# Designing a minibinder for FliS

The target is the bacterial flagellar secretion chaperone FliS.

Target sequence: MNPRLSDTQSRAQRAYQESRIRGADPQELLAILYEGLLQSVRDGQHALREQRWEDAQLALSKARRIVTYLSNSLREEGGEITKQLRPLYAFCFENIGRASLEQAPGLLDGVIKVVGELSGAWAAIARDGQPSPAHAPDTHSP

Starting binder: MSWEEFYERAKKKFSPEEVDRIFEEAERAMSGEYEEEEGEEAELRRIALLAPLGYLYLVLSRDDQ

Predicted complex (target, then binder):
Amino acid sequence: MNPRLSDTQSRAQRAYQESRIRGADPQELLAILYEGLLQSVRDGQHALREQRWEDAQLALSKARRIVTYLSNSLREEGGEITKQLRPLYAFCFENIGRASLEQAPGLLDGVIKVVGELSGAWAAIARDGQPSPAHAPDTHSP
Amino acid sequence: MSWEEFYERAKKKFSPEEVDRIFEEAERAMSGEYEEEEGEEAELRRIALLAPLGYLYLVLSRDDQ
Repeated sequence: MNPRLSDTQSRAQRAYQESRIRGADPQELLAILYEGLLQSVRDGQHALREQRWEDAQLALSKARRIVTYLSNSLREEGGEITKQLRPLYAFCFENIGRASLEQAPGLLDGVIKVVGELSGAWAAIARDGQPSPAHAPDTHSP
Repeated sequence: MSWEEFYERAKKKFSPEEVDRIFEEAERAMSGEYEEEEGEEAELRRIALLAPLGYLYLVLSRDDQ
């Protein structure tokens, strides 16, 4: 028996049970966070178009807080993928702020597109991969 | 796209070392096999480990076109 299988089985077994018992798994939290961001941006855009300034500010402030969480979670010394993702979050942060400050709902079109694509990609992973794609697959040893 | 397909395609397009790290970190985050320190910062750190995987999938999905 491979010692690595025994070690992996013990870790995964404990962690998996705690995650499933305590509610939303981290992958579900990310999906909820992206969906919440998308909804907040759309709510803010609609409020701006209807000249409901207080509602727009509340929604877009929430959206920027979510973007801040996502951006702050990226490692500084990350690889090429992190370097590609950071500018997307920066784009969202800047344009959400500018849309609110300038009362310019059109600046949110690009944000909605970017966030929608990220949300969709993650949702596809959750559907295609398996409820727990992190389990050590037998055929994927490097 | 299957999980194995995703992994194999990712390693063809990006550094195998970076891809392995992203997949390993995501697996640990999804399994919940982390520290006893729970809280908002721990949850954000777990989310951070997952976000690069989602972006990688997005990039590879666009290459299908």

All structures and effects on binding here come from computer prediction, not measurement.

1. The binder's L58, in helix 3, rests against the target's E117 and A121. Is L58M an upgrade? No, more of a predicted sidegrade, so the starting design remains the current lead. Methionine also reaches the target's L118 and the pose shifts, but one flexible, greasy side chain seems as good as the other.

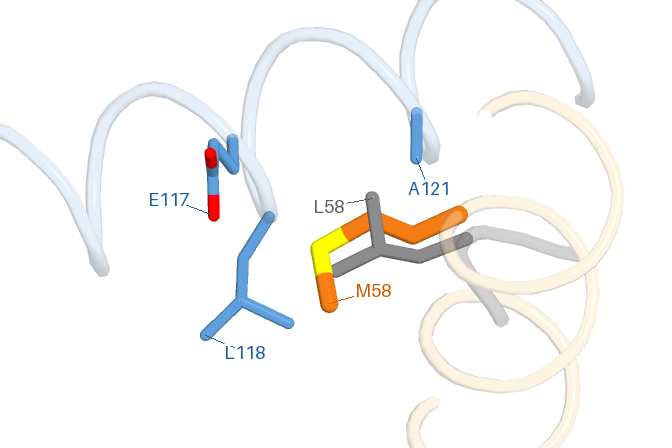
L58M beside target E117, L118 and A121, with the old side chain gray, the new one orange and target residues blue. Each close-up shows one of several predicted models, with close polar atoms joined by dashes; only those that persist from model to model count as bonds in the text.

2. In helix 1, the binder's W3 grazes the target's I125 and G129. If we introduce W3V, should the binder improve? No, expect a decline. The variant cannot be placed reliably on the target. Such light contacts hardly explain that, though the large ring may also support the binder's own fold.

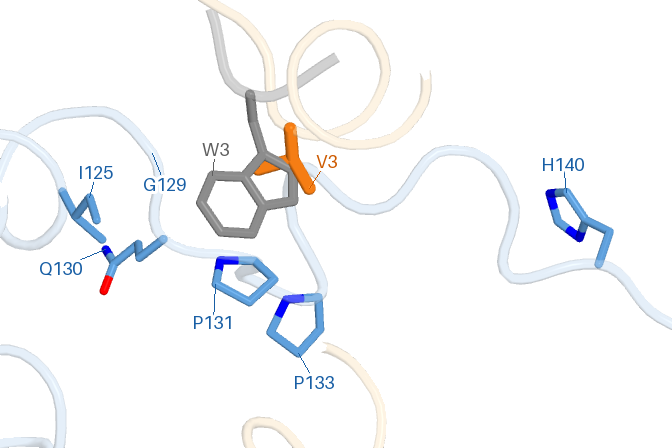
W3V with target I125, G129 and nearby residues.

3. The binder's loop residue F14 lies against the target's E80 and I81. Is F14Y worth making? Not for binding; no real difference is expected. The pose shifts, but tyrosine keeps both contacts, suggesting that the shared ring does the work.

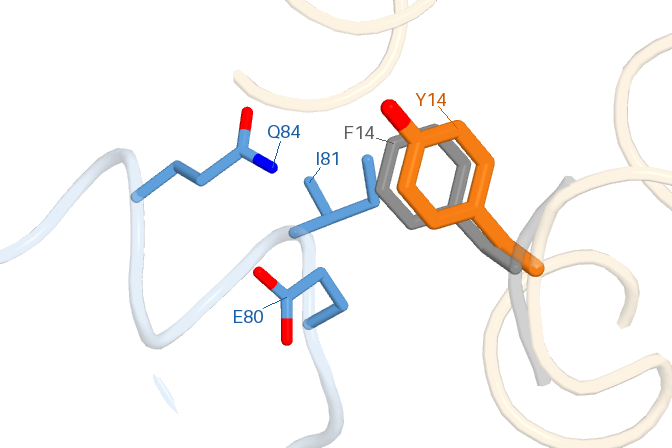
F14Y near target E80, I81 and Q84, with the old binder laid onto the new pose.

4. On helix 3, the binder's Y57 covers the target's A121, A124 and I125 and hydrogen-bonds to its D128. What does Y57I do to the interaction? It loosens it, by prediction, leaving no dependable binding mode. Isoleucine is hydrophobic but probably misses the ring's breadth and the hydroxyl.

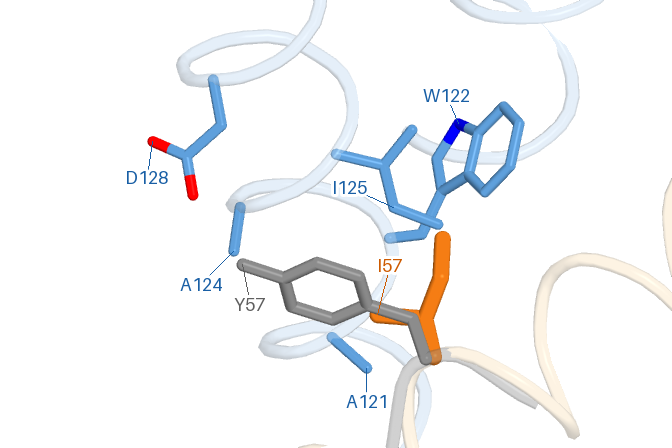
Y57I near target A121, A124, I125 and D128, with the variant laid onto the earlier pose.

5. The binder's S31, in helix 2, has no lasting contact with the target. Does S31A make a stronger or weaker binder? Neither; it is predicted to be comparable, although its placement is uncertain. The lost hydroxyl had no steady target partner anyway.

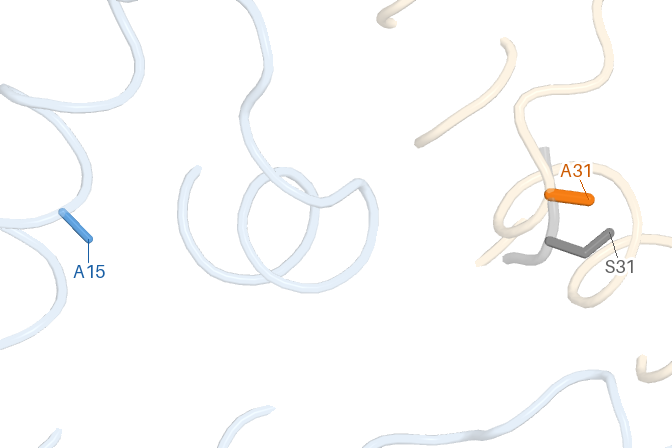
S31A with target A15.

6. The binder's A48, in helix 3, just brushes the target's S73. Would I regret ordering A48M? Probably; predicted binding gets worse. No convincing complex emerges, perhaps because methionine needs more room than this spot offers.

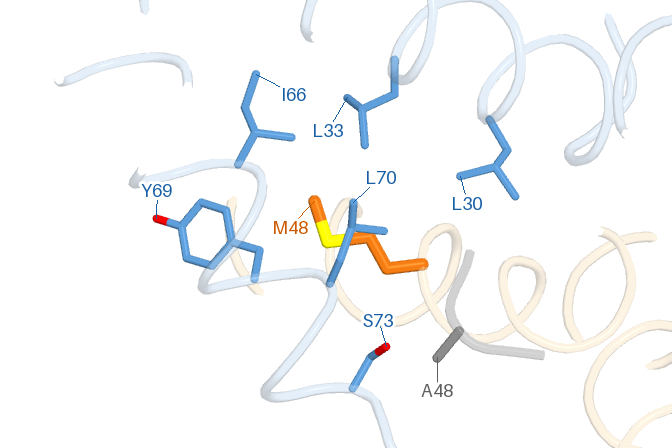
A48M among target Y69, L70, S73 and their neighbors.

7. Back at the binder's L58, against the target's E117 and A121, is L58I an upgrade? No, a predicted downgrade, with no trustworthy pose. Unlike leucine and methionine, isoleucine branches right beside the backbone, which may fit this helical position poorly.

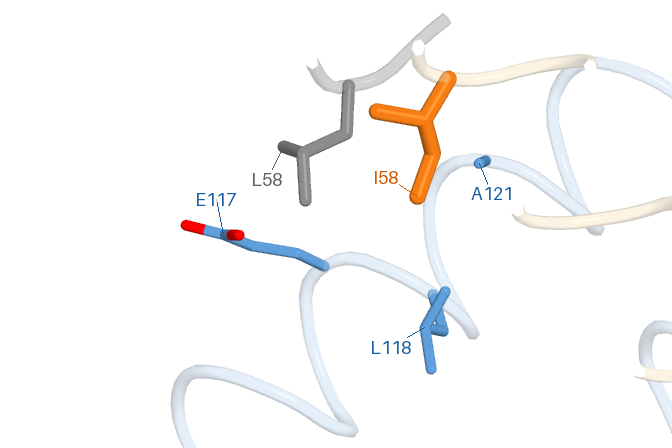
L58I beside target E117, L118 and A121.

8. The binder's A26 sits in helix 2 without steady target contact. Should we expect A26L to help? No, expect a decline. The model cannot settle on a complex. Target contacts offer no explanation, but the extra bulk might disturb the binder's own packing.

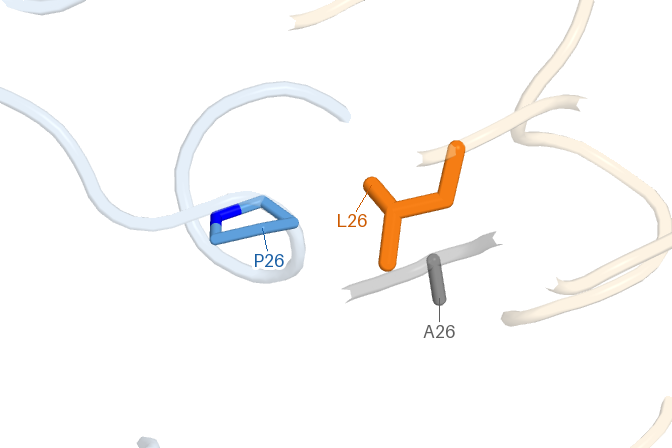
A26L with target P26.

9. The binder's S31 holds nothing on the target consistently. Is S31V worth a try? Not for binding, which is expected to stay about level. Valine finds no steady partner either, so, as with alanine, the position seems to matter little.

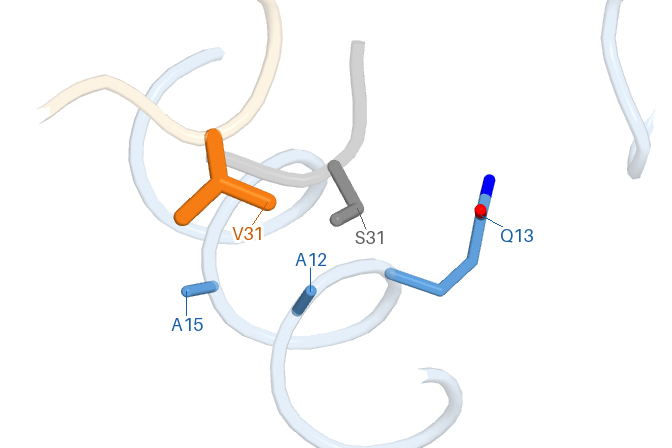
S31V with target A12, Q13 and A15.

10. What does L58F, replacing the binder leucine that meets the target's E117 and A121, do to the interaction? Nothing notable; the modelled interaction holds. Phenylalanine touches the same pair, while the pose shifts and the binder's R62 loses its salt bridge to E117. Since a ring is tolerated, isoleucine's trouble was probably shape rather than size.

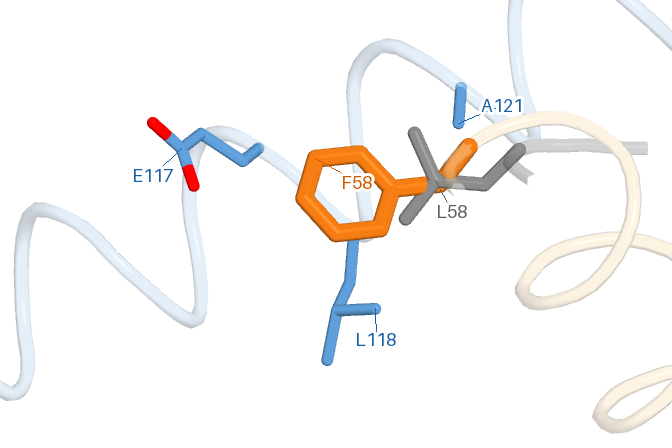
L58F beside target E117, L118 and A121.

11. The binder's A48 makes only glancing contact with the target's S73. Is the A48D variant stronger or weaker? Weaker, by prediction, and without a reliable pose. Aspartate adds both bulk and a charge that would be costly to shield from water in a close fit.

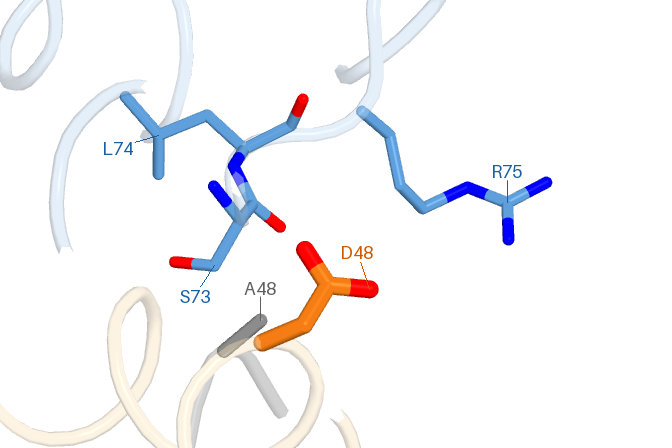
A48D near target S73, L74 and R75, with the variant laid onto the earlier pose.

12. The binder's P52, in helix 3, skims the target's I81 and L85. Would I regret ordering P52Y? No, predicted binding improves greatly, and this variant becomes the current lead. Tyrosine nestles among the target's L74, G78, I81, T82 and L85, hydrogen-bonding to T82 and the backbone of R75. It likely fills a hollow that proline left open, and removing proline may also steady the helix. The pose shifts too. The binder's R21 gains a hydrogen bond to the target's E77 backbone, and the binder's E43 meets the target's L29 and hydrogen-bonds to its Y69. The binder's E18 lets go of I81.

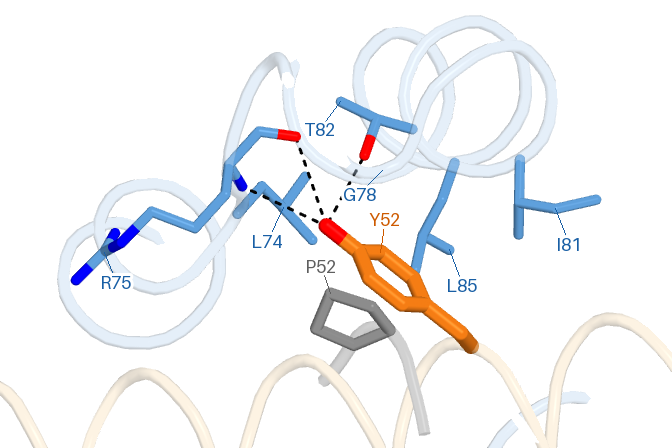
P52Y among target L74, R75, G78, I81, T82 and L85.

13. In the current lead, the binder's F14 leans on the target's I81 and Q84. Is F14N an upgrade? No, a large predicted downgrade, with no credible pose. Tyrosine was tolerated earlier, so small, polar asparagine probably lacks the broad surface needed to cover I81.

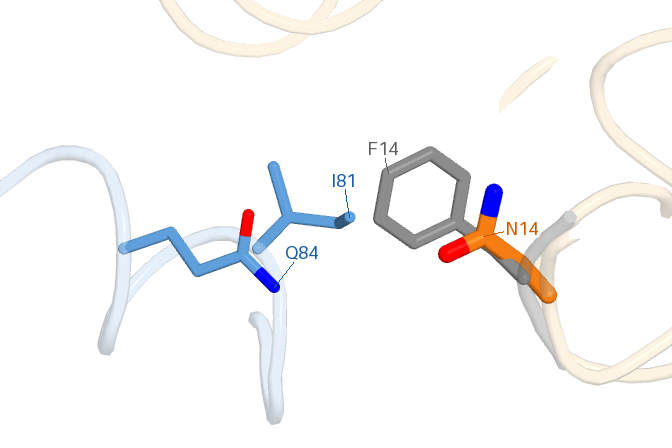
F14N near target I81 and Q84, with the variant laid onto the earlier pose.

14. The binder's Y57 still spans the target's A121, A124 and I125 and hydrogen-bonds to its D128. Should Y57R improve things? No, expect a steep decline. The complex becomes uncertain, even though arginine could in principle pair with D128. Together with isoleucine, this suggests that the mostly nonpolar patch prefers a flat aromatic ring.

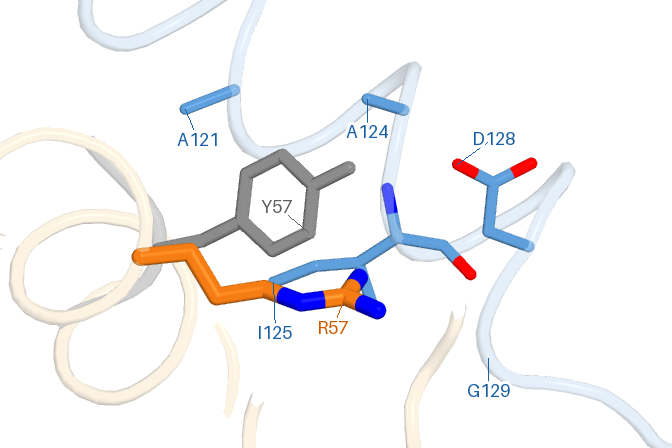
Y57R near target A121, A124, I125 and D128, with the variant laid onto the earlier pose.

15. The binder's A48 now sits snugly against the target's S73. Is A48S worth it? Probably not; binding is predicted to fall. Serine keeps the contact and adds a hydrogen bond to the S73 backbone, but the binder's R21 loses its bond to the target's E77, and the binder's I47 leaves the target's L33. With methionine and aspartate also worse, the site appears to want something both small and nonpolar.

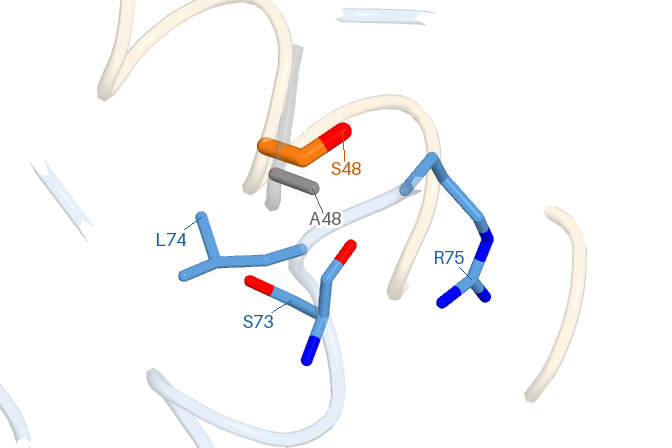
A48S beside target S73, L74 and R75.

16. The binder's G54, in helix 3, only lightly meets the target's A121, W122 and I125. What does G54A do to the interaction? It tightens it greatly, by prediction, and joins P52Y in the current lead. The new methyl presses against W122, although the binder's I47 loses touch with the target's S73. Alanine probably plugs a small gap, and it favors a helix more than glycine does.

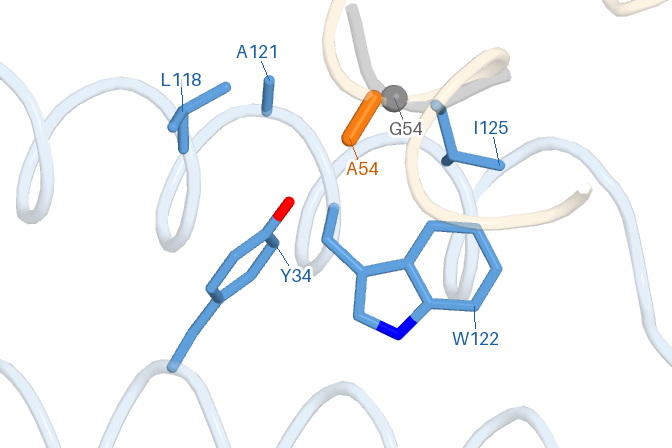
G54A among target Y34, L118, A121, W122 and I125.

17. The binder's W3 now rests on the target's G129. Does W3F give a stronger or weaker binder? Weaker, the model predicts. Phenylalanine still reaches G129, but the binder's L53 loses contact with the target's W122. As with valine, a smaller side chain may do less to brace the binder's helices.

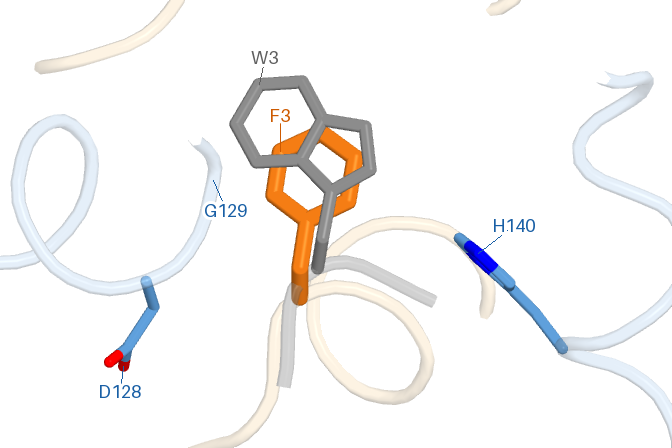
W3F near target D128, G129 and H140, with the old binder laid onto the new pose.

18. The binder's A51, in helix 3, sits just within reach of the target's L30, Y34, L85 and Y89. Would I regret ordering A51Q? Not really; predicted binding is about unchanged, and the current lead stays. Glutamine contacts the target's L30, L70 and Y89 and hydrogen-bonds to its S73 and Y89. The cost of burying a polar amide may cancel those gains.

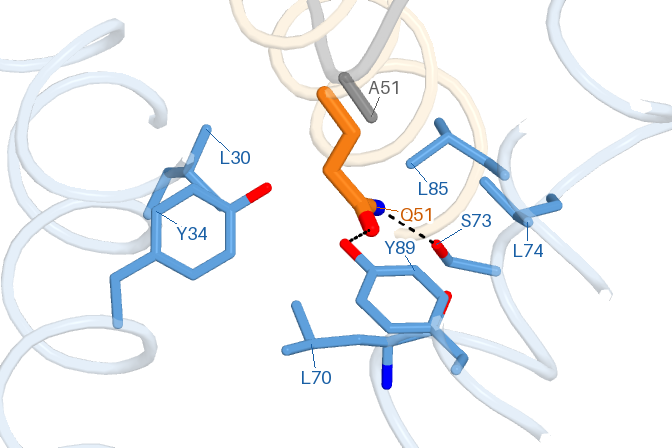
A51Q among target L30, L70, S73, Y89 and their neighbors.

The best design carries P52Y and G54A. It is predicted to bind far better than the start, with a confidently modelled interface.

Final binder: MSWEEFYERAKKKFSPEEVDRIFEEAERAMSGEYEEEEGEEAELRRIALLAYLAYLYLVLSRDDQ

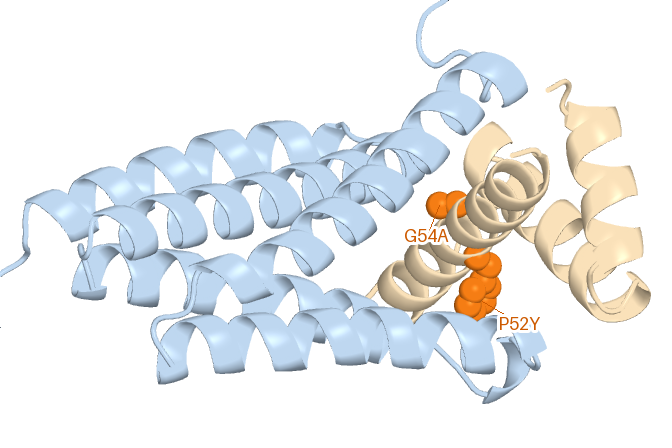
The final complex, with the target pale blue, the binder pale orange and the changed side chains as orange spheres.

So what does FliS want? The predictions favor a largely hydrophobic face on the binder's helix 3. There, tyrosine at 52 fills the space between the target's L74, I81 and L85 and hydrogen-bonds at its rim, while alanine at 54 meets the target's W122. Position 57 does best with tyrosine over the target's A121, A124 and I125, position 48 with alanine, and position 58 with leucine, methionine or phenylalanine. Outside that helix, the predictions favor an aromatic ring at 14 against the target's I81, and tryptophan at 3.

The binder's I47, L50 and Y55 add further nonpolar contact, and its E41 and R62 form salt bridges with the target's R75 and E117, though none of these was varied.

The predictions argue against bulk or polarity at binder position 48, leucine at 26, isoleucine at 58, a smaller residue at 3, and removing the rings at 14 or 57. Position 31 seems forgiving, and extra hydrogen bonds at 48 or 51 bring no predicted gain.